Mutating a nanobody against a Cellulomonas helicase domain protein

The target is a UvrD-like helicase C-terminal domain-containing protein from Cellulomonas sp. Leaf395: MRILDVPYERAIGEADDMVDTLLEEGWLPGQIALLATGSRHQLQVELVDGAGHDGYWDGFFAGEEVFWAHVLGFKGLERTVVILAVNGFREIERARTLLYTGLSRARVLLVVVGPRAEIERIGGDGVRKRLERAQVV

The starting nanobody, numbered sequentially along its chain, is: QVQLVESGGGLVQVGGSLRLSCVVSGSVERPVVMGWYRQAPGKRREMVADIIRRGRANYAGSVKGRFTISRDNAKKTSYLQMNNVKPEDTGVYYCRLISRRIYWGQGTQVTVSS

Structure prediction before any mutation:
């Protein structure tokens, strides 16, 4: 697990840069998902607008490209590598559940991008202990 | 629509040199990893070389010291300089691009003759 400590407003941009870093490290596009907790990533919006809901999900199941999703839409799914962009939360009462859902989507490598102090506050002691073992990026 | 166009393939004598080029066209903002693979008849497609944006290159052991990969980021182009070619270098050479997905070229034939 890796942690990149950045403010909410920088989480998406830094997660995008992390995709390129992981590709250069040798991860394949179809192994990677970028998940947002707050506002949807603009590429997700564009893909849905261009290919429709079915075309967007066909892209996920084909397994050939990086996938952009919101954590809610990714419940029950997983990828080899997940970048969790913690870019805020719309509703405080859902924040902990969204965080836990996002933290459990990676099979092999999880990269958490967002404000570490806020993530630990929302997630509680279990998340704090998990982040203490993380590689700081 | 992203297309990878290979050029520079053909017939080359043992010990000779050949330069392959791969130009990326279409809406790909920027290539992350560019590479070359090859396939001889009856064999699996194998990695030859790849190169990241900053220029760090990796090579298959069978070509190290003889082949050089390079890239021009402004032109979205990769080059494979093949020197001191051997009969075992004969095959179809495919350009590969990694960005948000993997793209492959159609391939260009390289034939090493004695």
């Amino acid at each position: 697990m890796r942690i990149l400590d950045v403010p909410y407003e920088r989480a998406i941009g830094e997660a995008d840069d992390m995709v390129d870093t992981l590709l250069e490290e040798g991860w394949l596009p179809g192994q990677i998902a970028l998940l947002a907790t707050g506002s949807r990533h603009q590429l997700q919006v564009e893909l849905v607008d261009g290919a429709g809901h079915d075309g967007y999900w066909d892209g996920f199941f084909a397994g050939e490209e990086v996938f952009w999703a919101h954590v809610l839409g990714f419940k029950g799914l997983e990828r080899t590598v997940v970048i969790l962009a913690v870019n805020g939360f719309r509703e405080i009462e859902r924040a902990r559940t969204l965080l836990y859902t996002g933290l459990s989507r990676a099979r092999v490598l999880l990269v958490v991008v967002g404000p570490r102090a806020e993530i630990e506050r929302i997630g509680g002691d279990g998340v704090r202990k998990r982040l203490e073992r993380a590689q700081v990026v | 629509q992203v297309q990878l166009v290979e050029s520079g393939g053909g017939l080359v004598q043992v010990g000779g040199s050949l330069r392959l080029s791969c130009v990326v066209s279409g809406s790909v903002e920027r290539p992350v990893v560019m590479g070359w693979y090859r396939q001889a008849p009856g064999k699996r497609r194998e990695m030859v070389a790849d190169i990241i944006r900053r220029g760090r290159a990796n090579y298959a052991g069978s070509v190290k010291g003889r082949f050089t990969i390079s890239r021009d980021n402004a032109k979205k182009t990769s080059y494979l300089q093949m020197n001191n070619v051997k009969p075992e270098d004969t095959g179809v050479y495919y350009c590969r691009l990694i960005s948000r997905r993997i793209y492959w070229g159609q391939g260009t034939q390289v034939t090493v003759s004695s």

All structures and binding outcomes here are computational predictions, and none has been measured.

1. What does R101Y do to the starting design? The binder's Arg101, in CDR3, forms a salt bridge with Glu64 and lies against Glu65, both in a target loop. Prediction: The candidate is predicted to bind far more weakly, and the starting design remains the current lead. Tyr101 still meets Glu65, but the salt bridge is gone, and the binder's Arg53 stops packing against target Asp20. A neutral ring is probably a poor substitute for a positive charge beside two glutamates.

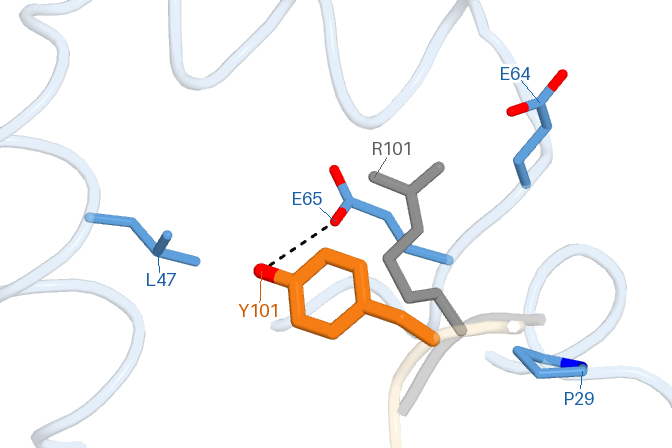
R101Y is shown near target Glu64 and Glu65, with the old side chain gray, the new one orange and the target's residues blue. Only one of the repeated predictions is pictured each time, with dashes for its possible hydrogen bonds; some don't hold up in repeat predictions, and the text doesn't count them.

2. How does R56W fare? Arg56, in the binder's CDR2, only grazes target Glu24. Prediction: It ranks lower and is set aside. Trp56 finds no lasting contact with the target. Losing so faint a touch explains little, though a bulky aromatic group may be awkward at this edge of the interface.

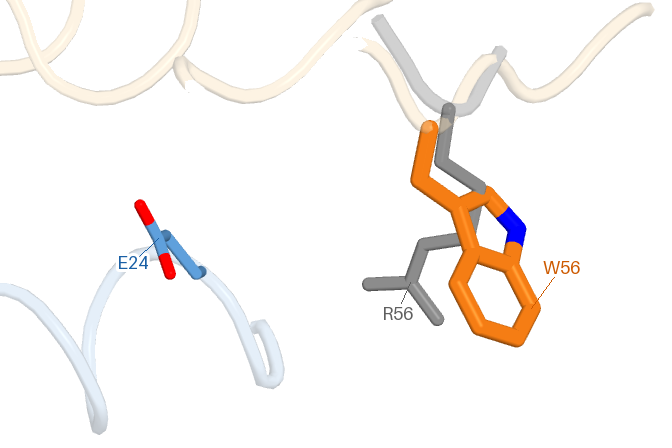
R56W is shown with target Glu24.

3. What happens with I52Y? Ile52, also in CDR2, rests against Glu24 on a target helix. Prediction: The modelled interface deteriorates sharply, and the mutation is dropped. The candidate has no reliable docked position, so its contacts cannot be read. One plausible reason is that tyrosine is too long for the space isoleucine fills beside the helix.

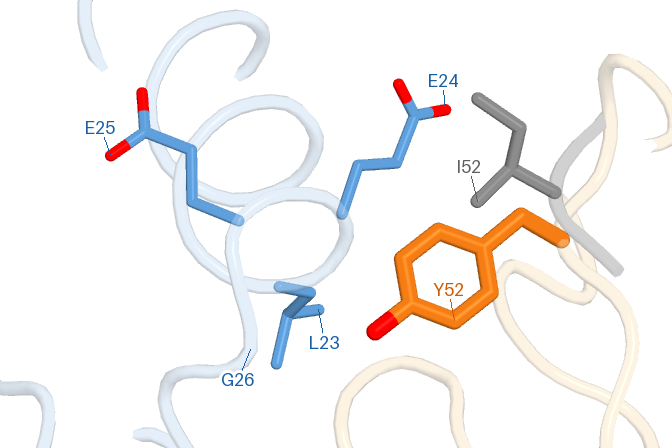
I52Y is shown with target Leu23, Glu24, Glu25 and Gly26.

4. What is the effect of P31M? Pro31 sits in the binder's CDR1 and has no consistent contact with the target. Prediction: Predicted affinity rises, and this candidate becomes the current lead. Met31 makes no consistent contact either, but its neighbor Arg30 now packs against target Asp20, its salt-bridge partner. The benefit seems indirect: removing proline's backbone constraint may let the loop settle closer to the helix.

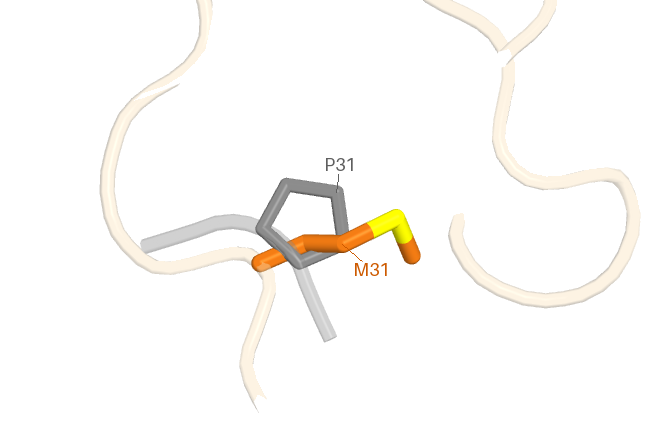
P31M is shown, with no target residue near enough to be drawn.

5. How does the current lead respond to R100P? The binder's Arg100, in CDR3, makes a backbone-to-backbone hydrogen bond with target Val66 and leans on Trp68 in a target strand. Prediction: The candidate ranks far lower and is discarded. It cannot be placed on the target with confidence. Proline lacks a backbone NH and restricts the chain's shape, either of which could upset the pairing with Val66, and it also removes the long, charged side chain.

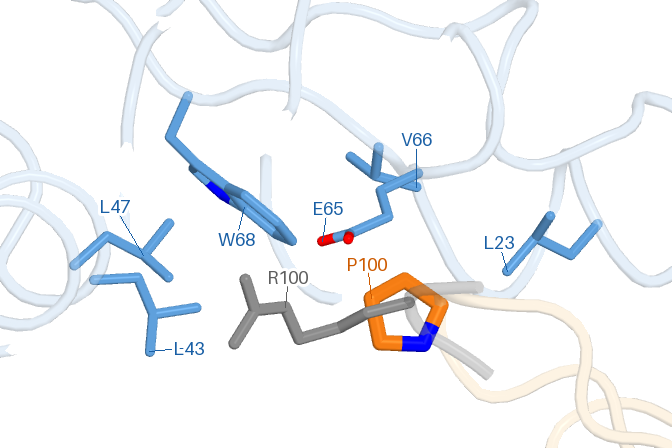
R100P, laid onto the earlier design's pose, is shown with target Glu65, Val66 and Trp68 among the surrounding residues.

6. What does R53I change? In the current lead, Arg53 of CDR2 makes only glancing contact with target Glu24. Prediction: This candidate is predicted to bind much worse, so Arg53 stays. Ile53 grazes Glu24 in the same way, while the binder's Arg30 loses a salt bridge with target Asp17. The local contacts do not account for so large a drop, but a positive charge near this acidic helix may help even without a close partner.

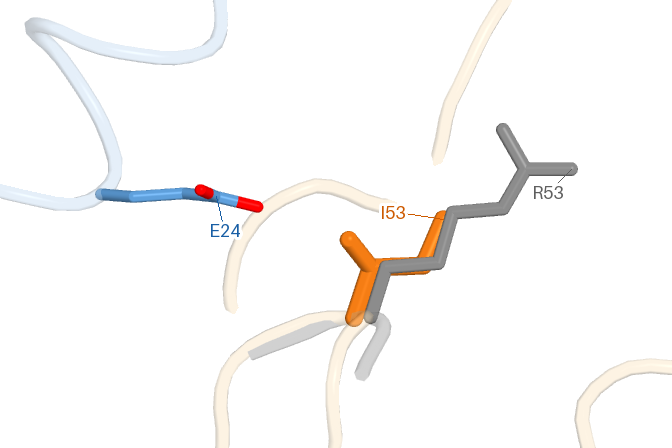
R53I is shown with target Glu24.

7. Where does V32Y rank? Val32, in the binder's CDR1, nestles against Asp20, Leu23 and Glu24 along one face of the target helix. Prediction: It ranks far below the current lead and is not kept. No dependable binding pose emerges. Valine seems to fit closely between neighboring turns of the helix, where a large aromatic ring would probably push the two proteins apart.

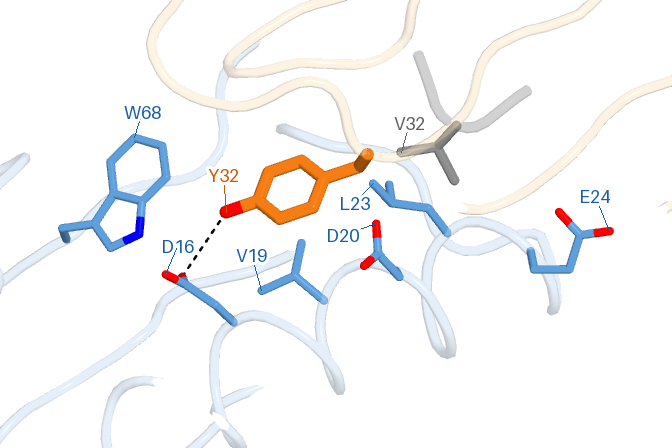
V32Y is shown with nearby target residues, including Asp20, Leu23 and Glu24.

8. What comes of R100A? The binder's Arg100 pairs with target Val66 through its backbone and packs against target Trp68. Prediction: Predicted affinity falls steeply, and the current lead is unchanged. Ala100 preserves the hydrogen bond with Val66 but no longer reaches Trp68. The backbone pairing therefore appears insufficient by itself, with the arginine side chain supplying something important through its reach, its charge or both.

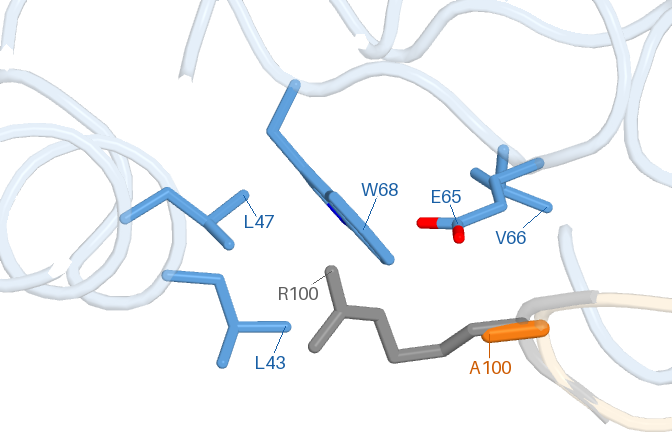
R100A is shown with nearby target residues, including Val66 and Trp68.

9. How does E29Y + R53K compare? The binder's Glu29, in CDR1, has no stable target contact, and its Arg53 just brushes target Glu24. Prediction: The modelled interface improves, and both mutations join P31M in the current lead. Tyr29 hydrogen-bonds to target Asp16 and packs against Asp16 and Leu43, while Lys53 brushes Glu24 as arginine did. The binder's Arg100 gains a hydrogen bond to the Asp16 backbone and a salt bridge with Asp20. Against that, its Arg30 stops packing on target Asp20 and its Ile98 leaves target Pro29. Trading a negative charge near an acidic helix for a ring that can pack and hydrogen-bond is an appealing explanation, but the two mutations cannot be credited separately.

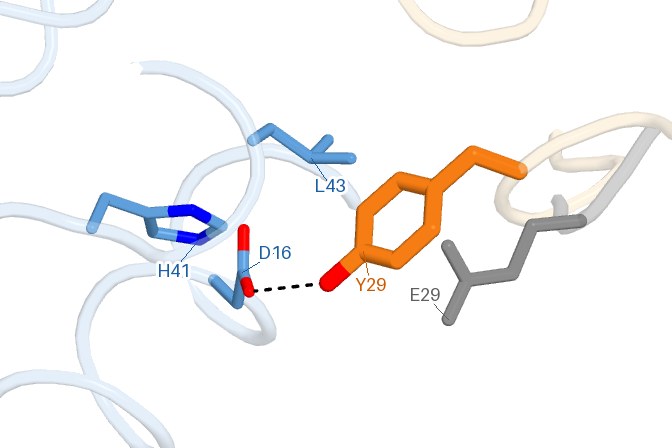
E29Y is shown with target Asp16, His41 and Leu43.

10. What does Y29S + I52T do? The binder's Tyr29 hydrogen-bonds to target Asp16 and lies against Asp16 and Leu43, while its Ile52 packs against target Glu24. Prediction: The pair is predicted to bind much more weakly, and neither mutation is retained. Ser29 loses hold of the target, whereas Thr52 still meets Glu24. Elsewhere, the binder's Val33 comes away from Glu24 and its Arg100 loses the hydrogen bond to the Asp16 backbone. New contacts from the binder's Arg30, Arg56 and Ile98 do not compensate. Serine is probably too short to stand in for tyrosine, although the smaller, more polar Thr52 may share the blame.

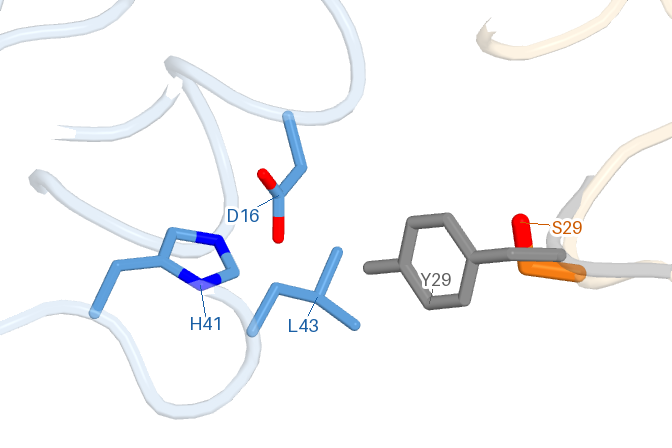
Y29S is shown with target Asp16, His41 and Leu43.

11. And Y29S + I98L? The binder's Tyr29 engages target Asp16 and Leu43, and Ile98 in its CDR3 sits against target Leu23. Prediction: The candidate ranks lower, leaving the current lead in place. Leu98 touches both Leu23 and Pro29 of the target, but Ser29 again makes no lasting contact. The binder's Arg30 shifts its packing from target Asp16 to Asp20, and its Arg100 loses a salt bridge with Asp16. Both candidates carrying Y29S do worse, which suggests that the tyrosine helps hold this end of the interface together, though neither tests it alone.

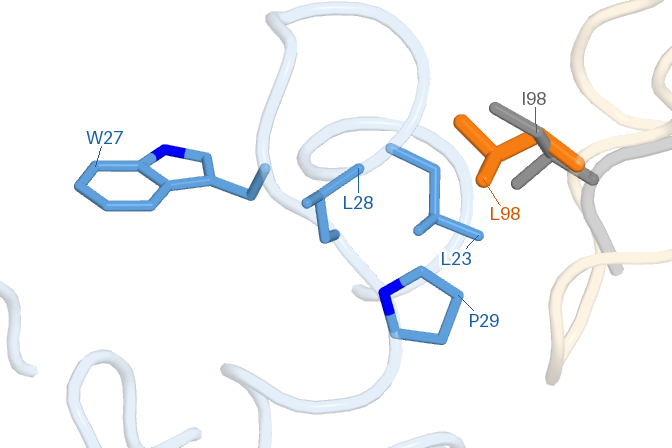
I98L is shown with target Leu23, Trp27, Leu28 and Pro29.

12. What is the outcome of R56N? The binder's Arg56 still has only a faint contact with target Glu24. Prediction: Predicted affinity is about the same, and the current lead keeps arginine. Asn56 has no regular contact with the target, so the charge and the touch on Glu24 both look dispensable. The earlier drop with tryptophan more likely reflects its bulk or hydrophobicity than the absence of arginine.

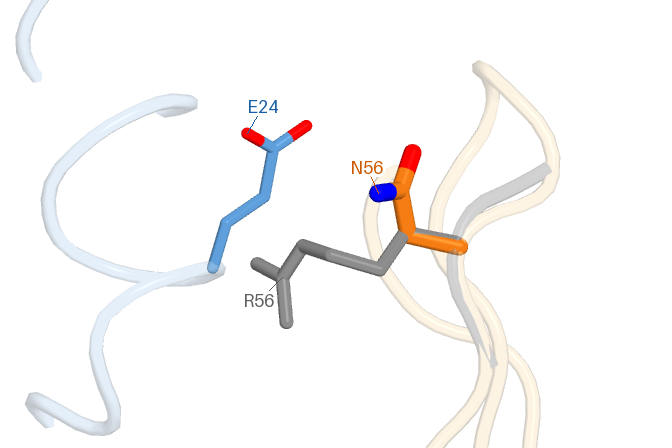
R56N is shown with target Glu24.

13. How does S99L perform? Ser99, in the binder's CDR3, lightly touches target Leu23 and Pro29. Prediction: It is predicted to bind far worse and is not carried forward. Leu99 only skims those residues and target Val66. The binder's Ile98 regains target Pro29 and its Lys53 makes a backbone hydrogen bond to target Glu24, but its Tyr29 loses all its contacts with Asp16 and Leu43. The larger side chain may shift the nanobody enough to lift that part of CDR1 off the target.

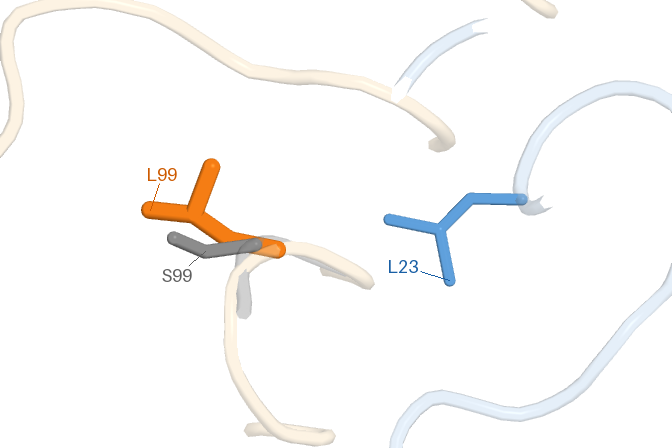
S99L is shown with target Leu23.

14. What follows from I102F? Ile102, in the binder's CDR3, packs against target Pro29. Prediction: The modelled interface deteriorates, so isoleucine stays. Phe102 keeps that contact and adds target Leu28, while the binder's Arg101 loses its salt bridge with target Glu64. The ring may nudge CDR3 out of its preferred position, so touching more hydrophobic surface brings no net benefit.

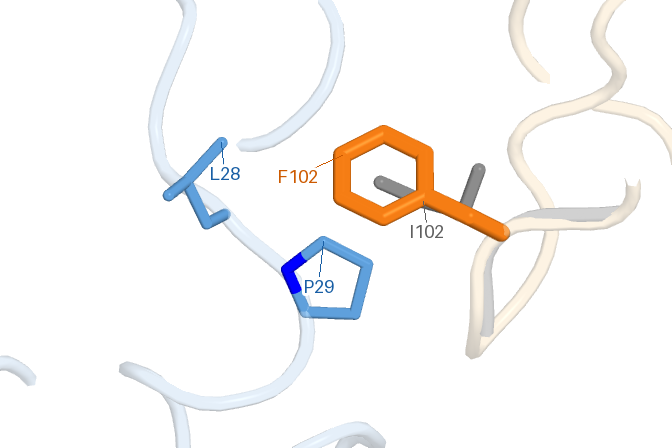
I102F is shown with target Leu28 and Pro29.

15. What does R100I do to the current lead? The binder's Arg100 now forms salt bridges with target Asp16 and Asp20, hydrogen-bonds to the Asp16 backbone, and packs against Val19, Val66 and Trp68. Its own backbone pairs with that of Val66. Prediction: Predicted affinity falls a long way, and the mutation is rejected. Ile100 keeps the backbone pairing and the Trp68 contact but loses the rest. The binder's Arg30 swaps its salt bridge with target Asp17 for one with Asp16, and neither it nor Tyr29 packs against Asp16 any longer. Together with the proline and alanine results, this suggests that the site needs arginine's long arm and charged tip as well as hydrophobic contact.

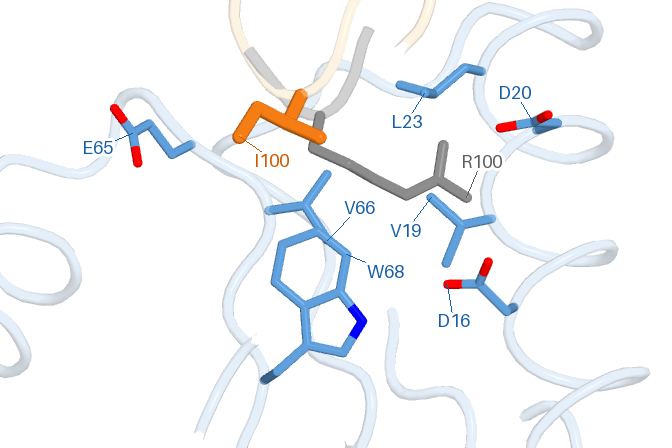
R100I is shown with nearby target residues, including Asp16, Val19, Asp20, Val66 and Trp68.

16. Where does I98T + R101K land? The binder's Ile98 rests on target Leu23, and its Arg101 forms salt bridges with target Glu64 and Glu65 while packing against the latter. Prediction: It ranks about level with the current lead, which is retained. Thr98 contacts target Leu23 and Pro29. Lys101 keeps the packing and salt bridge with Glu65 but not the bridge with Glu64. Unless the two effects cancel, position 98 accepts a smaller branched residue, and a positive charge at 101 matters more than reaching both glutamates.

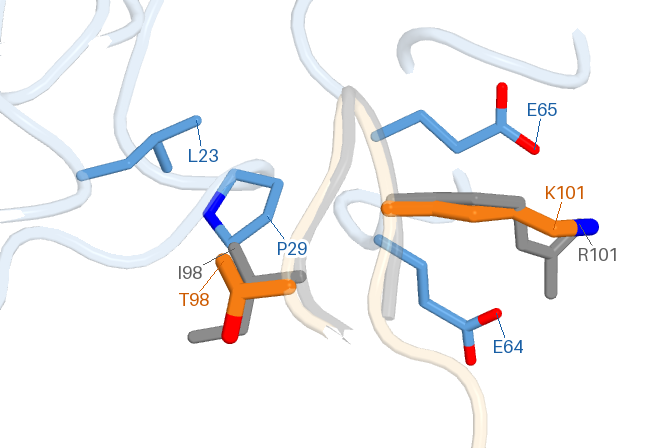
I98T + R101K is shown with target Leu23, Pro29, Glu64 and Glu65.

17. What is the result of R30M + S99R? The binder's Arg30 packs against target Asp16 and forms salt bridges with Asp17 and Asp20, while its Ser99 grazes target Leu23 and Pro29. Prediction: The candidate is predicted to bind far more weakly and is not adopted. Met30 has no sustained target contact, and Arg99 merely grazes the same residues as serine. The binder's Ile98 picks up target Pro29, but its Tyr29 lets go of Asp16 and Leu43, as it did with S99L. The lost salt bridges and crowding at position 99 are both plausible causes, and this pair cannot distinguish them.

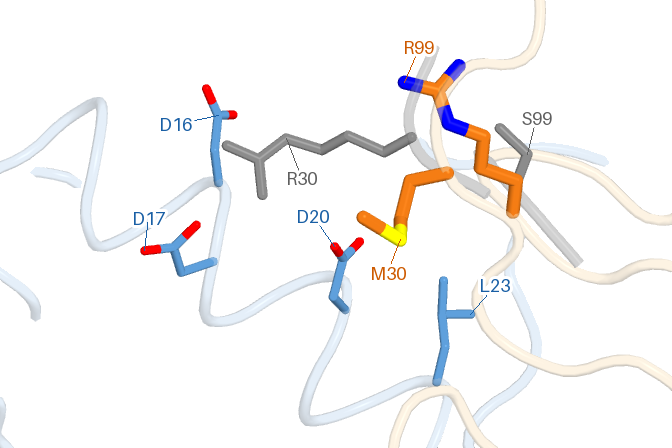
R30M + S99R is shown with target Asp16, Asp17, Asp20 and Leu23.

The best design overall carries E29Y + P31M + R53K. It ranks far higher than the starting design, and its interface is predicted with confidence.

Its sequence is: QVQLVESGGGLVQVGGSLRLSCVVSGSVYRMVVMGWYRQAPGKRREMVADIIKRGRANYAGSVKGRFTISRDNAKKTSYLQMNNVKPEDTGVYYCRLISRRIYWGQGTQVTVSS

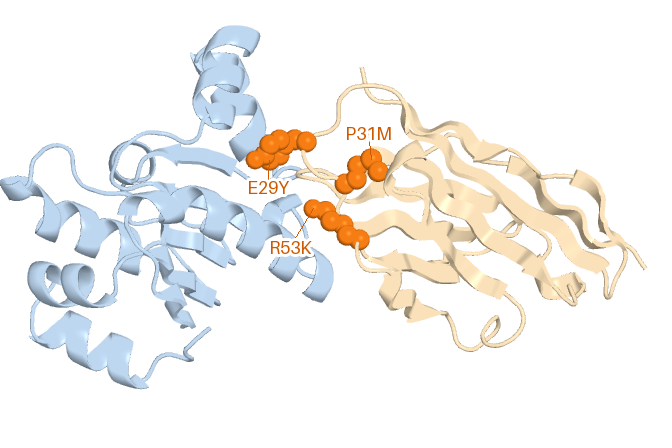
The whole final complex is shown with the target pale blue, the binder pale orange and the side chains that differ from the start as orange spheres.

What does this target want from a binder? The predictions favor positive charge facing its two acidic patches, the helix bearing Asp16, Asp17, Asp20 and Glu24 and the loop bearing Glu64 and Glu65. The binder's Arg100 is central, linking the helix aspartates to target Val66 and Trp68, and every replacement tried ranks far lower. Arg30 adds salt bridges to the helix, although it is never mutated alone. Binder positions 53 and 101 appear to want a basic side chain, with lysine acceptable in the combinations tried.

Around these charges, the predictions favor a tyrosine at binder position 29 to reach target Asp16 and Leu43, and methionine over proline at 31. Compact aliphatic side chains on the binder, Val32, Val33, Ile52, Ile98 and Ile102, suit the surface formed by target Leu23, Glu24 and Pro29. Position 99 seems best kept small, while 56 and probably 98 allow some variation. The changes to avoid are large aromatic rings at binder positions 32, 52, 56 and 102, neutral replacements at 53, 100 and 101, and added bulk that gains a local contact while pulling Tyr29 or the arginines away from the target.